Side chains at the interface of a minibinder and an eL8-family protein

An arginine projects from a helix of the target, offering both a positive charge and a long stem to pack against. Beside that helix runs a strand rich in isoleucine and tyrosine. The target is a ribosomal protein eL8/eL30/eS12/Gadd45 domain-containing protein from Bacillota, and its partner here is a 77-residue minibinder.

Target sequence: MNKFYSLLGLGMKAGYLKSGEMGCEIAIKKRKCRLLIIASDASENTKSKFIKLTRRYGTKYIIYGDKTTLGSSIGKTLISTIAVCDENFSKAIVKLL

Starting binder: SDYIFVINGASPSAVRAELWEDRDGDVKLAAAVTRPLSELAEIRERLRELGVSGLYGEPVSEETARKLIALIRELAQ

This is the structural model for those sequences.
């Protein structure tokens, strides 16, 4: 298992992650999101929405992985977006890229 | 218009480069390409010559955006 995805699994267990478009949008608007992860195969509409939101709120984002693998890493099926809501945890994720 | 460039691991075997245009909050995809992951090192070297990393969605100048569009079109062929 890729270390990036293993780390996401740990973050979910630790309560550092929000997943899904609604949860991520809320986290960004409340300025809780330190890093947004967008699946590479997310729809153009999803990408447009979150690029706009992250730019408005000054949130860092990456486009990485795919919906199936992101979902599996946190015990879910298809996940287009994951919000990392802990500063130190987001730095740990970025180091693996 | 602002331009935003990002390159990512699209899957275990593929890399995807995307250039987005933000026109006063109207954000649209301007160019994209997906290539085998084996090409990532070469693509990153081409990006480094342009002063672009793409790790996060990073703003780029209009001049750099034009060069990135040309690169993406070349890679798509």
């Amino acid at each position: 298992m890729n270390k990036f995805y293993s780390l996401l699994g740990l973050g979910m267990k630790a309560g550092y992650l929000k997943s899904g478009e609604m949860g991520c949008e809320i986290a960004i608007k409340k300025r809780k999101c330190r890093l947004l992860i967008i699946a590479s195969d997310a729809s153009e509409n999803t990408k447009s929405k979150f690029i706009k939101l992250t730019r408005r709120y000054g949130t860092k984002y990456i486009i990485y992985g795919d919906k199936t693998t992101l979902g599996s890493s946190i015990g879910k099926t298809l996940i287009s977006t994951i919000a990392v809501c802990d500063e130190n945890f987001s730095k740990a994720i970025v180091k693996l890229l | 218009s602002d331009y935003i460039f990002v390159i990512n691991g699209a899957s275990p075997s593929a890399v995807r480069a995307e250039l987005w245009e933000d026109r006063d909050g109207d954000v649209k995809l301007a160019a994209a390409v997906t290539r085998p992951l084996s090409e990532l090192a070469e693509i990153r070297e081409r990006l480094r010559e342009l002063g672009v990393s793409g790790l996060y969605g990073e703003p780029v100048s209009e001049e750099t955006a034009r060069k990135l569009i040309a690169l993406i079109r070349e890679l798509a062929q």

That arginine is target Arg55, initially met by binder Asp2, Ile4 and Asp22. Every structure and outcome here is computed, and none has been tested by experiment. Each step makes one or more swaps in the best design so far and is judged against it. Target residues are labelled as such; all others are the binder's.

How does Leu29→Phe compare with the starting design? Result: it probably underperforms. On the third strand, both side chains rest against target Glu44, but with the ring present, Val27 loses its packing against target Ser48. The extra bulk may disturb its neighbour.

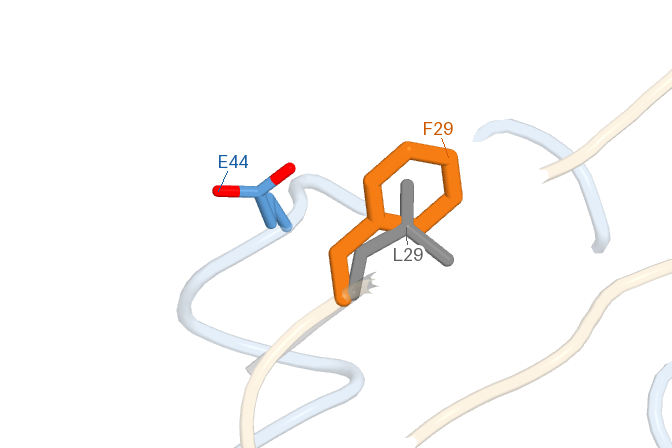
Leu29→Phe beside target Glu44, with the old side chain gray, the new one orange and the target's residues blue. The close-ups each come from a single predicted structure, whose polar contacts are dashed; only those that persist from model to model count as bonds in the text.

Does Glu18→Asp weaken or strengthen binding? Result: it is predicted to weaken it. Glu18, on the second strand, lies along target Lys47 and forms a salt bridge with it. Aspartate keeps the charge but is one carbon shorter, apparently too short to hold either contact.

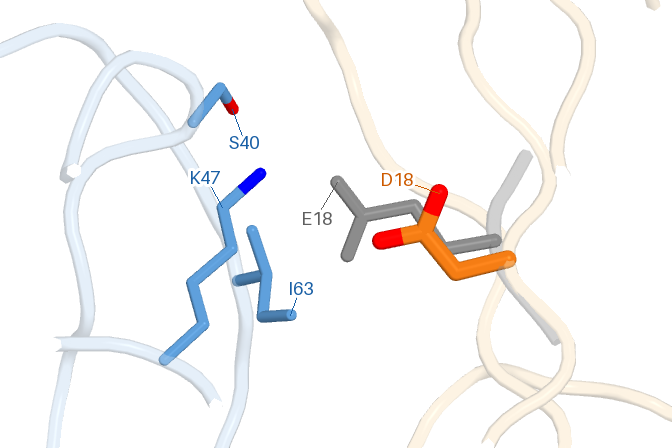
Glu18→Asp with target Ser40, Lys47 and Ile63.

What does Leu29→Asn do to affinity? Result: no discernible effect is predicted. Asparagine only grazes target Glu44, so the leucine's packing there seems to contribute little. Leucine stays.

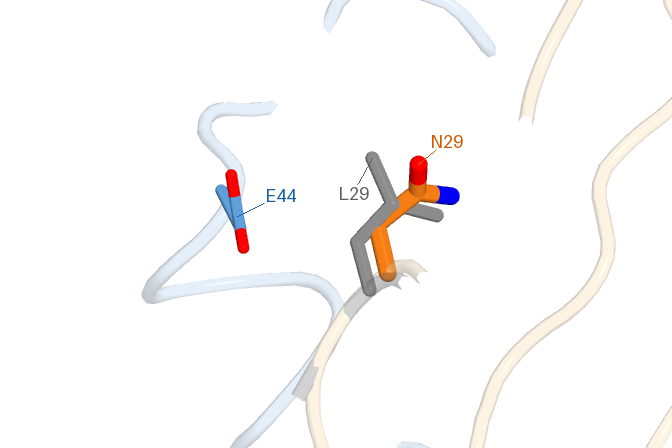
Leu29→Asn beside target Glu44.

Does Asn8→Phe improve complementarity? Result: yes, predicted binding improves greatly, and the swap is kept. On the first strand, asparagine hydrogen-bonds to target Ser40 and the backbone of target Ile63. Phenylalanine gives up those bonds and packs against both residues. Covering this patch with a ring probably repays the loss, even though Gly9 also drops its backbone bond to target Gly65.

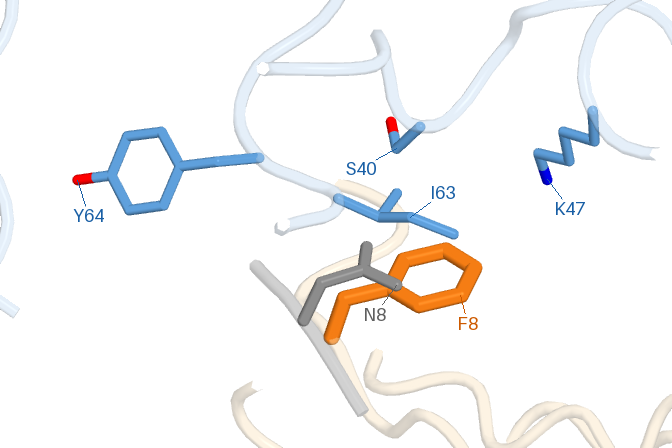
Asn8→Phe among target Ser40, Lys47, Ile63 and Tyr64.

What consequence does Pro59→Asp have for binding? Result: none is predicted, so proline stays. This loop position goes from brushing target Arg55 to forming a salt bridge with it. The arginine already pairs with Asp2 and Asp22, so another acid may add little.

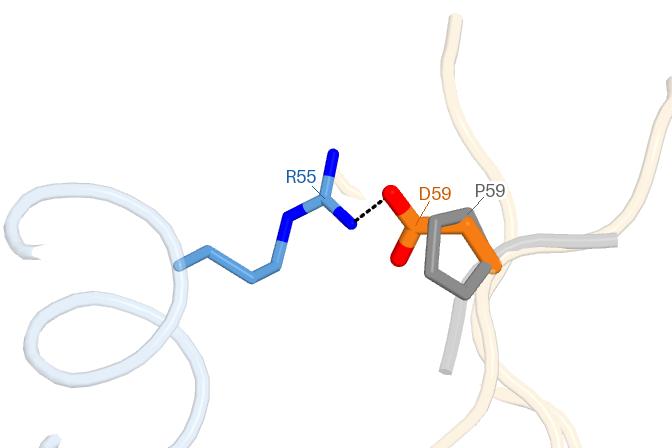
Pro59→Asp beside target Arg55.

Is Gly9→Pro + Pro59→Asp an upgrade? Result: no, a predicted downgrade. Pro9, on the first strand, gains packing against target Tyr64, and Asp59 pairs with target Arg55. However, Gly57 loses its backbone hydrogen bond to target Tyr61, while Leu55 and Asp2 stop packing against target Leu97 and Arg55, respectively. These losses may outweigh the gains.

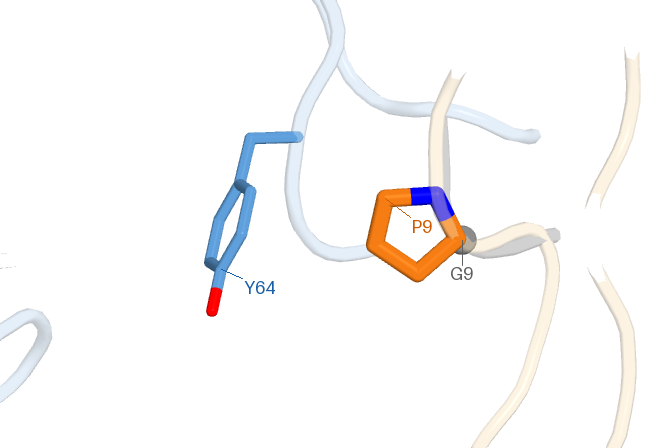
Gly9→Pro beside target Tyr64.

How does Tyr56→Met compare with the best design so far? Result: it probably matches it, and tyrosine stays. From this loop, methionine still reaches target Lys60, Ile62 and Val94, though it misses target Leu35. An aromatic ring appears dispensable here.

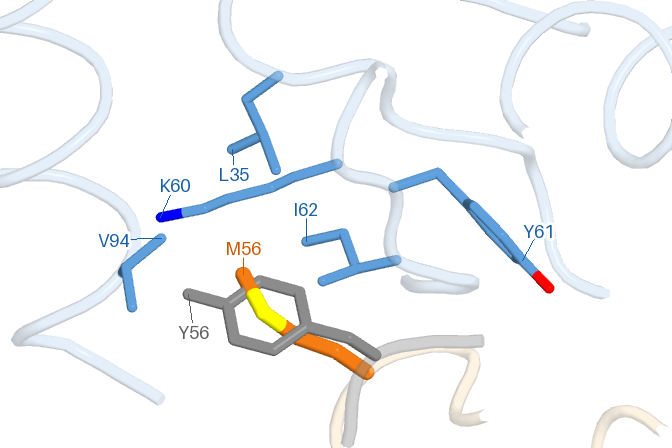
Tyr56→Met among target Leu35, Lys60, Ile62 and Val94.

Does Phe8→Ala + Leu29→Met weaken or strengthen binding? Result: modelled binding weakens. Alanine still touches target Ile63 but no longer covers target Ser40, and methionine hardly reaches target Glu44. Gly9 gains backbone hydrogen bonds without making up the difference. The missing ring is the likelier cause, although the swaps come together.

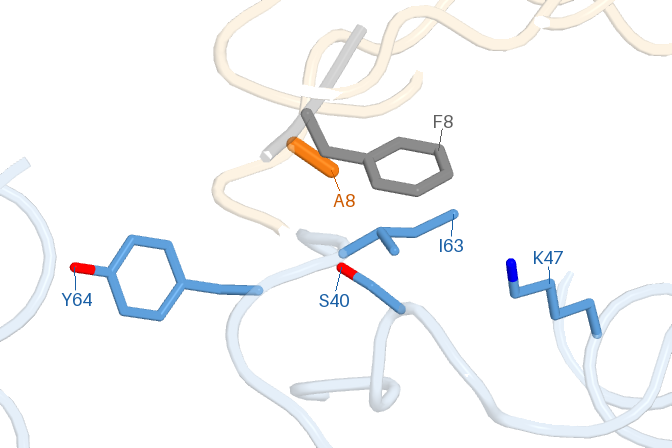
Phe8→Ala among target Ser40, Lys47, Ile63 and Tyr64.

What is the effect of Gly9→Pro + Tyr56→Val on affinity? Result: predicted affinity increases, and both swaps are carried forward. Pro9 meets target Tyr64, while the smaller Val56 holds on to target Lys60 and Ile62. Ile4 and Val6 now lie against target Tyr61, and the Ser1 backbone bonds to target Arg55 as Asp2 lets go. The first strand may be seated better. Pro9 also appeared in a losing pair, so its value may depend on its company.

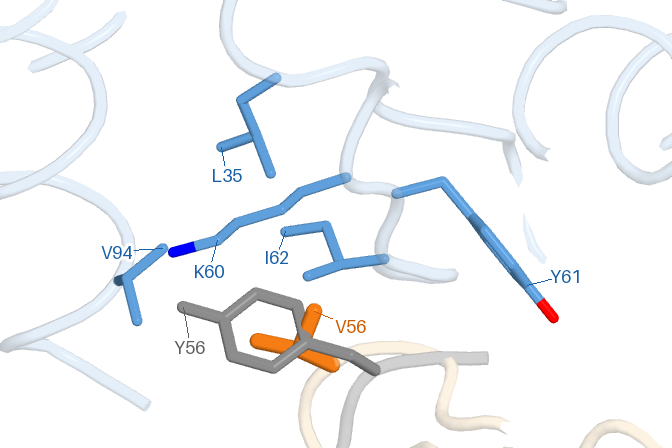
Tyr56→Val among target Leu35, Lys60, Ile62 and Val94.

Does Phe8→Asn + Asp22→Phe improve the fit? Result: no, predicted binding worsens greatly. Asn8 bonds to the backbone of target Ile63 and touches target Tyr64, but the ring's packing is gone. On the second strand, Phe22 leans on target Ile51 and Arg55 at the cost of a salt bridge. Undoing the earlier gain at position 8 probably hurts, and the lost charge may add to it.

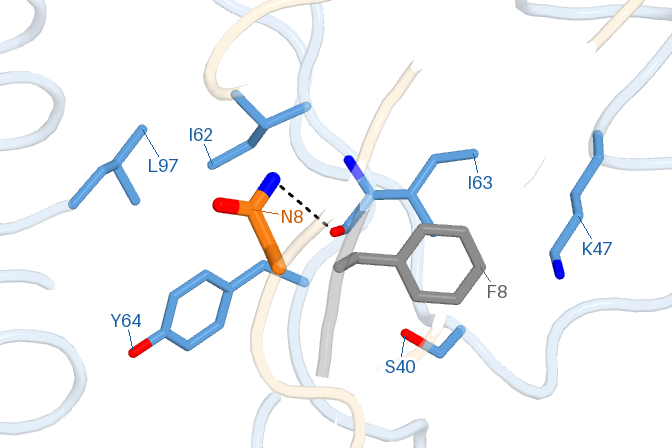
Phe8→Asn with target Ser40, Ile63, Tyr64 and other residues of the site.

What follows for binding from Ile4→Phe + Val27→Leu? Result: it is expected to become weaker. Phe4, on the first strand, loses isoleucine's contact with target Tyr61. Leu27, on the third, packs against target Ser48 but loses the backbone hydrogen bond to it. Either larger side chain could be crowding the target's helix.

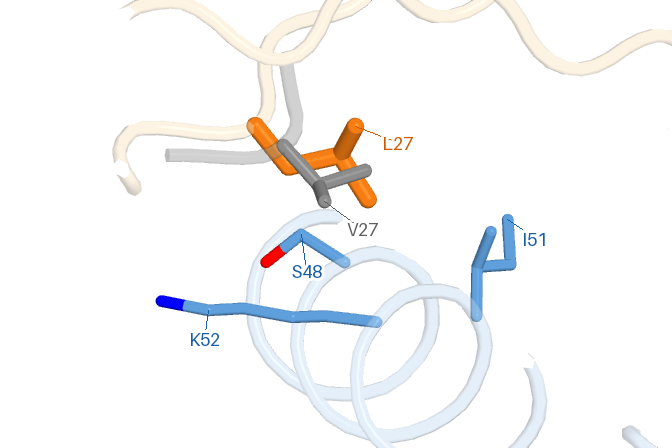
Val27→Leu with target Ser48, Ile51 and Lys52.

Is Ile4→Tyr an upgrade? Result: no, a large predicted downgrade. Tyrosine adds a hydrogen bond to target Arg55, yet that arginine loses its bond to Ser1 and its packing with Asp22. Positions 4 and 6 both come away from target Tyr61. The ring seems too big for the space between the target's helix and strand.

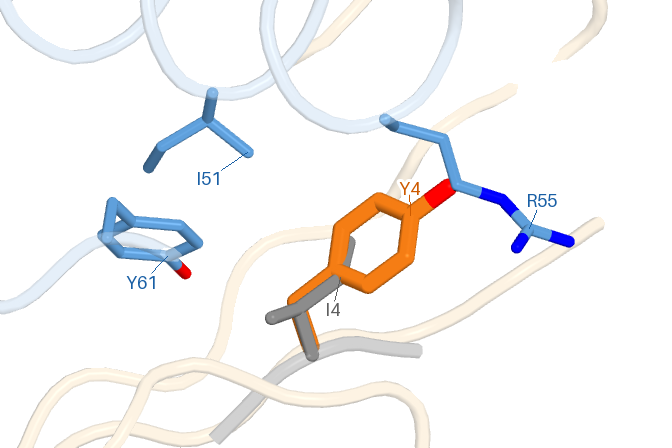
Ile4→Tyr with target Ile51, Arg55 and Tyr61.

How does Pro9→Leu + Val27→Ile fare against the best design so far? Result: probably a match, and neither swap is kept. Leu9 leaves target Tyr64, and Ala10 loses its backbone bond to target Ser40. Ile27 keeps the backbone bond to target Ser48 and adds packing there. The changes may cancel, or each may matter little.

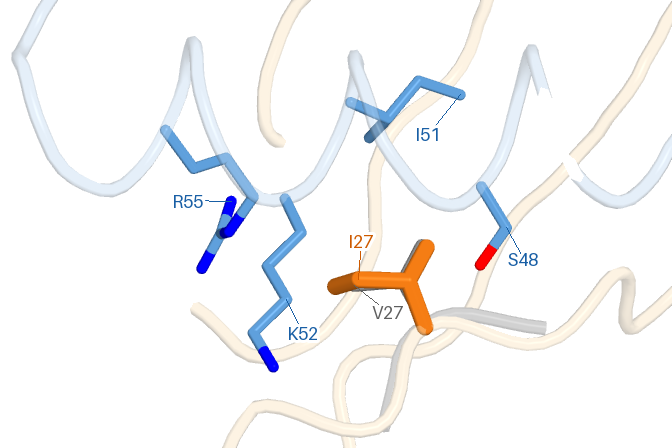
Val27→Ile with target Ser48, Ile51, Lys52 and Arg55.

Does Asp2→Thr + Ala10→Leu weaken or strengthen binding? Result: it weakens in the prediction. Thr2, in the opening loop, gains packing against target Arg55, as does first-strand Leu10 against target Ser40. Meanwhile Ser1 loses its bond to the arginine and Ile4 slips off target Ile51, suggesting that the new contacts displace more useful ones.

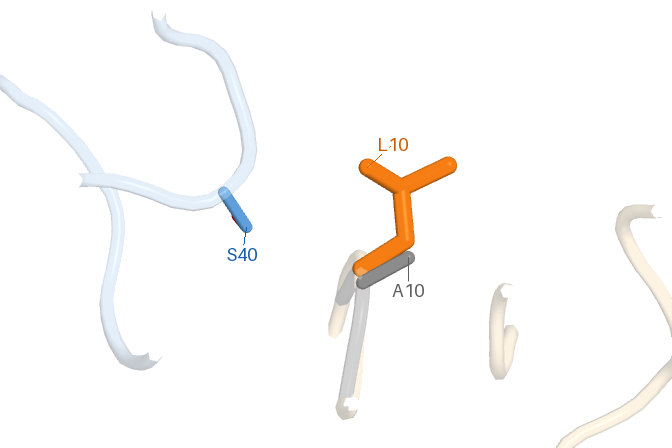
Ala10→Leu beside target Ser40.

What does Asp2→Gln + Val27→Leu do to affinity? Result: computed affinity decreases. Gln2 gains a hydrogen bond to target Arg55, and Leu27 adds packing against target Ser48 while keeping valine's contacts. The contacts do not explain the decline.

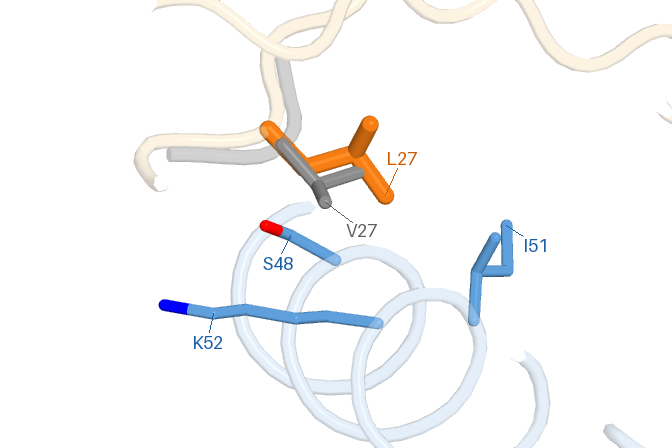
Val27→Leu facing target Ser48, Ile51 and Lys52.

Does Ile4→Asn + Pro59→Asp improve complementarity? Result: yes, modelled binding improves, and both swaps are kept. Asparagine preserves the packing against target Ile51, Arg55 and Tyr61 and adds a hydrogen bond to that tyrosine. Asp59 forms a salt bridge with target Arg55. Since Asp59 alone made no difference in an earlier design, the compact, polar Asn4 may matter more, but it is not tested separately.

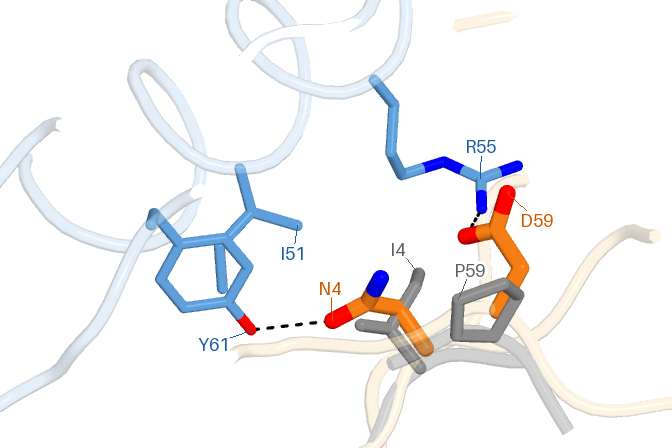
Ile4→Asn + Pro59→Asp with target Ile51, Arg55 and Tyr61.

What consequence does Asn4→Asp + Val27→Asp have? Result: binding is predicted to become weaker. Both new acids pair with target Arg55, while Asp59 loses its own salt bridge there. Position 4 stops packing against target Tyr61, and position 27 against target Ile51. The acids probably compete for one charge while sacrificing nonpolar contact.

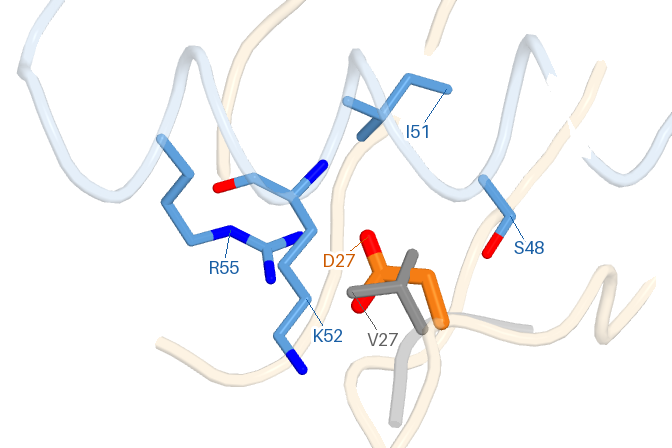
Val27→Asp with target Ser48, Ile51, Lys52 and Arg55.

Is Arg44→Met an upgrade? Result: no, more of a predicted sidegrade, so arginine stays. From the binder's first helix, Arg44 only skims target Leu97, and methionine makes no lasting contact with the target.

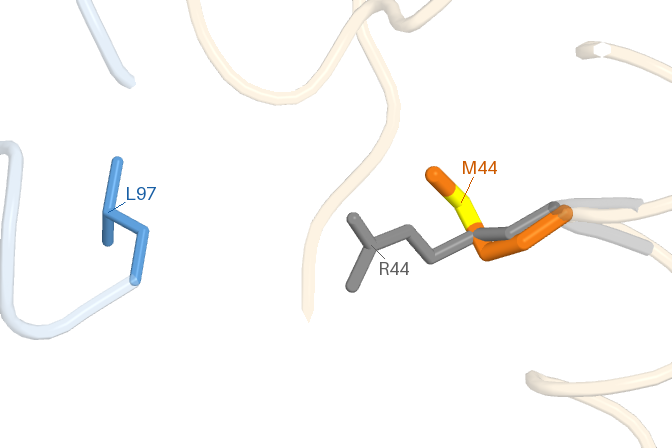
Arg44→Met with target Leu97.

How does Arg44→Asp compare with the best design so far? Result: it probably performs about the same, and is not kept. Aspartate also finds no steady partner. Ala10 loses its bond to target Ser40 and Val56 its contact with target Val94, at no evident cost. Position 44 seems too peripheral for its charge to matter.

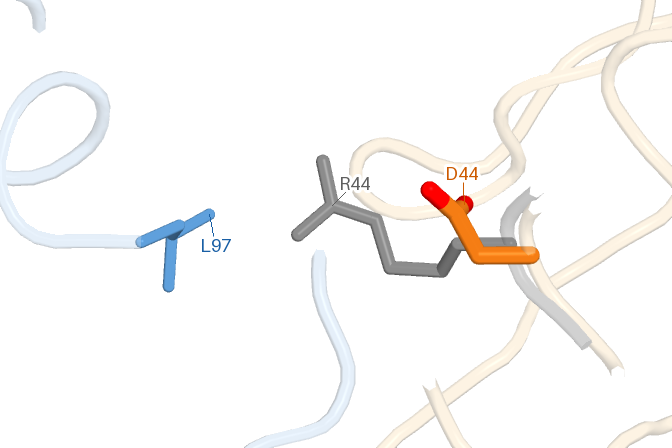
Arg44→Asp with target Leu97.

The best design overall carries Ile4→Asn + Asn8→Phe + Gly9→Pro + Tyr56→Val + Pro59→Asp. It is predicted to bind far better than the start, and its interface is modelled with confidence.

Final binder: SDYNFVIFPASPSAVRAELWEDRDGDVKLAAAVTRPLSELAEIRERLRELGVSGLVGEDVSEETARKLIALIRELAQ

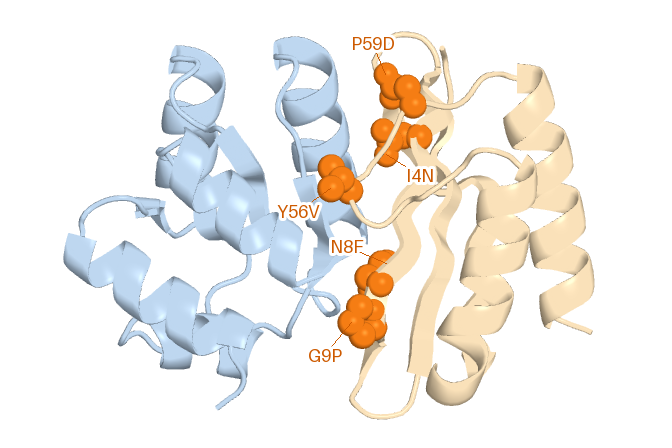
The whole final complex, with the target pale blue, the binder pale orange and the side chains that differ from the start as orange spheres.

What, then, does this target want? The predictions most clearly favor phenylalanine at binder position 8, covering target Ser40 and Ile63. At position 4 they favor a compact side chain that fits among target Ile51, Arg55 and Tyr61, with asparagine doing best in the company of Asp59. Position 18 needs glutamate's reach to target Lys47, and Pro9 with Val56 is favored as a pair. Trp20, never varied, and the nonpolar Val27 cover the target's helix, Asp22 pairs with target Arg55, and Val6 and the Gly57 backbone hold the target's strand.

The predictions argue against aromatic rings at positions 4 and 29, a shorter acid at 18, and extra acids that crowd target Arg55 at the expense of packing. Leucine at 27 also looks unfavorable, though it appears only in paired swaps. A new contact is worth judging together with the contacts it displaces.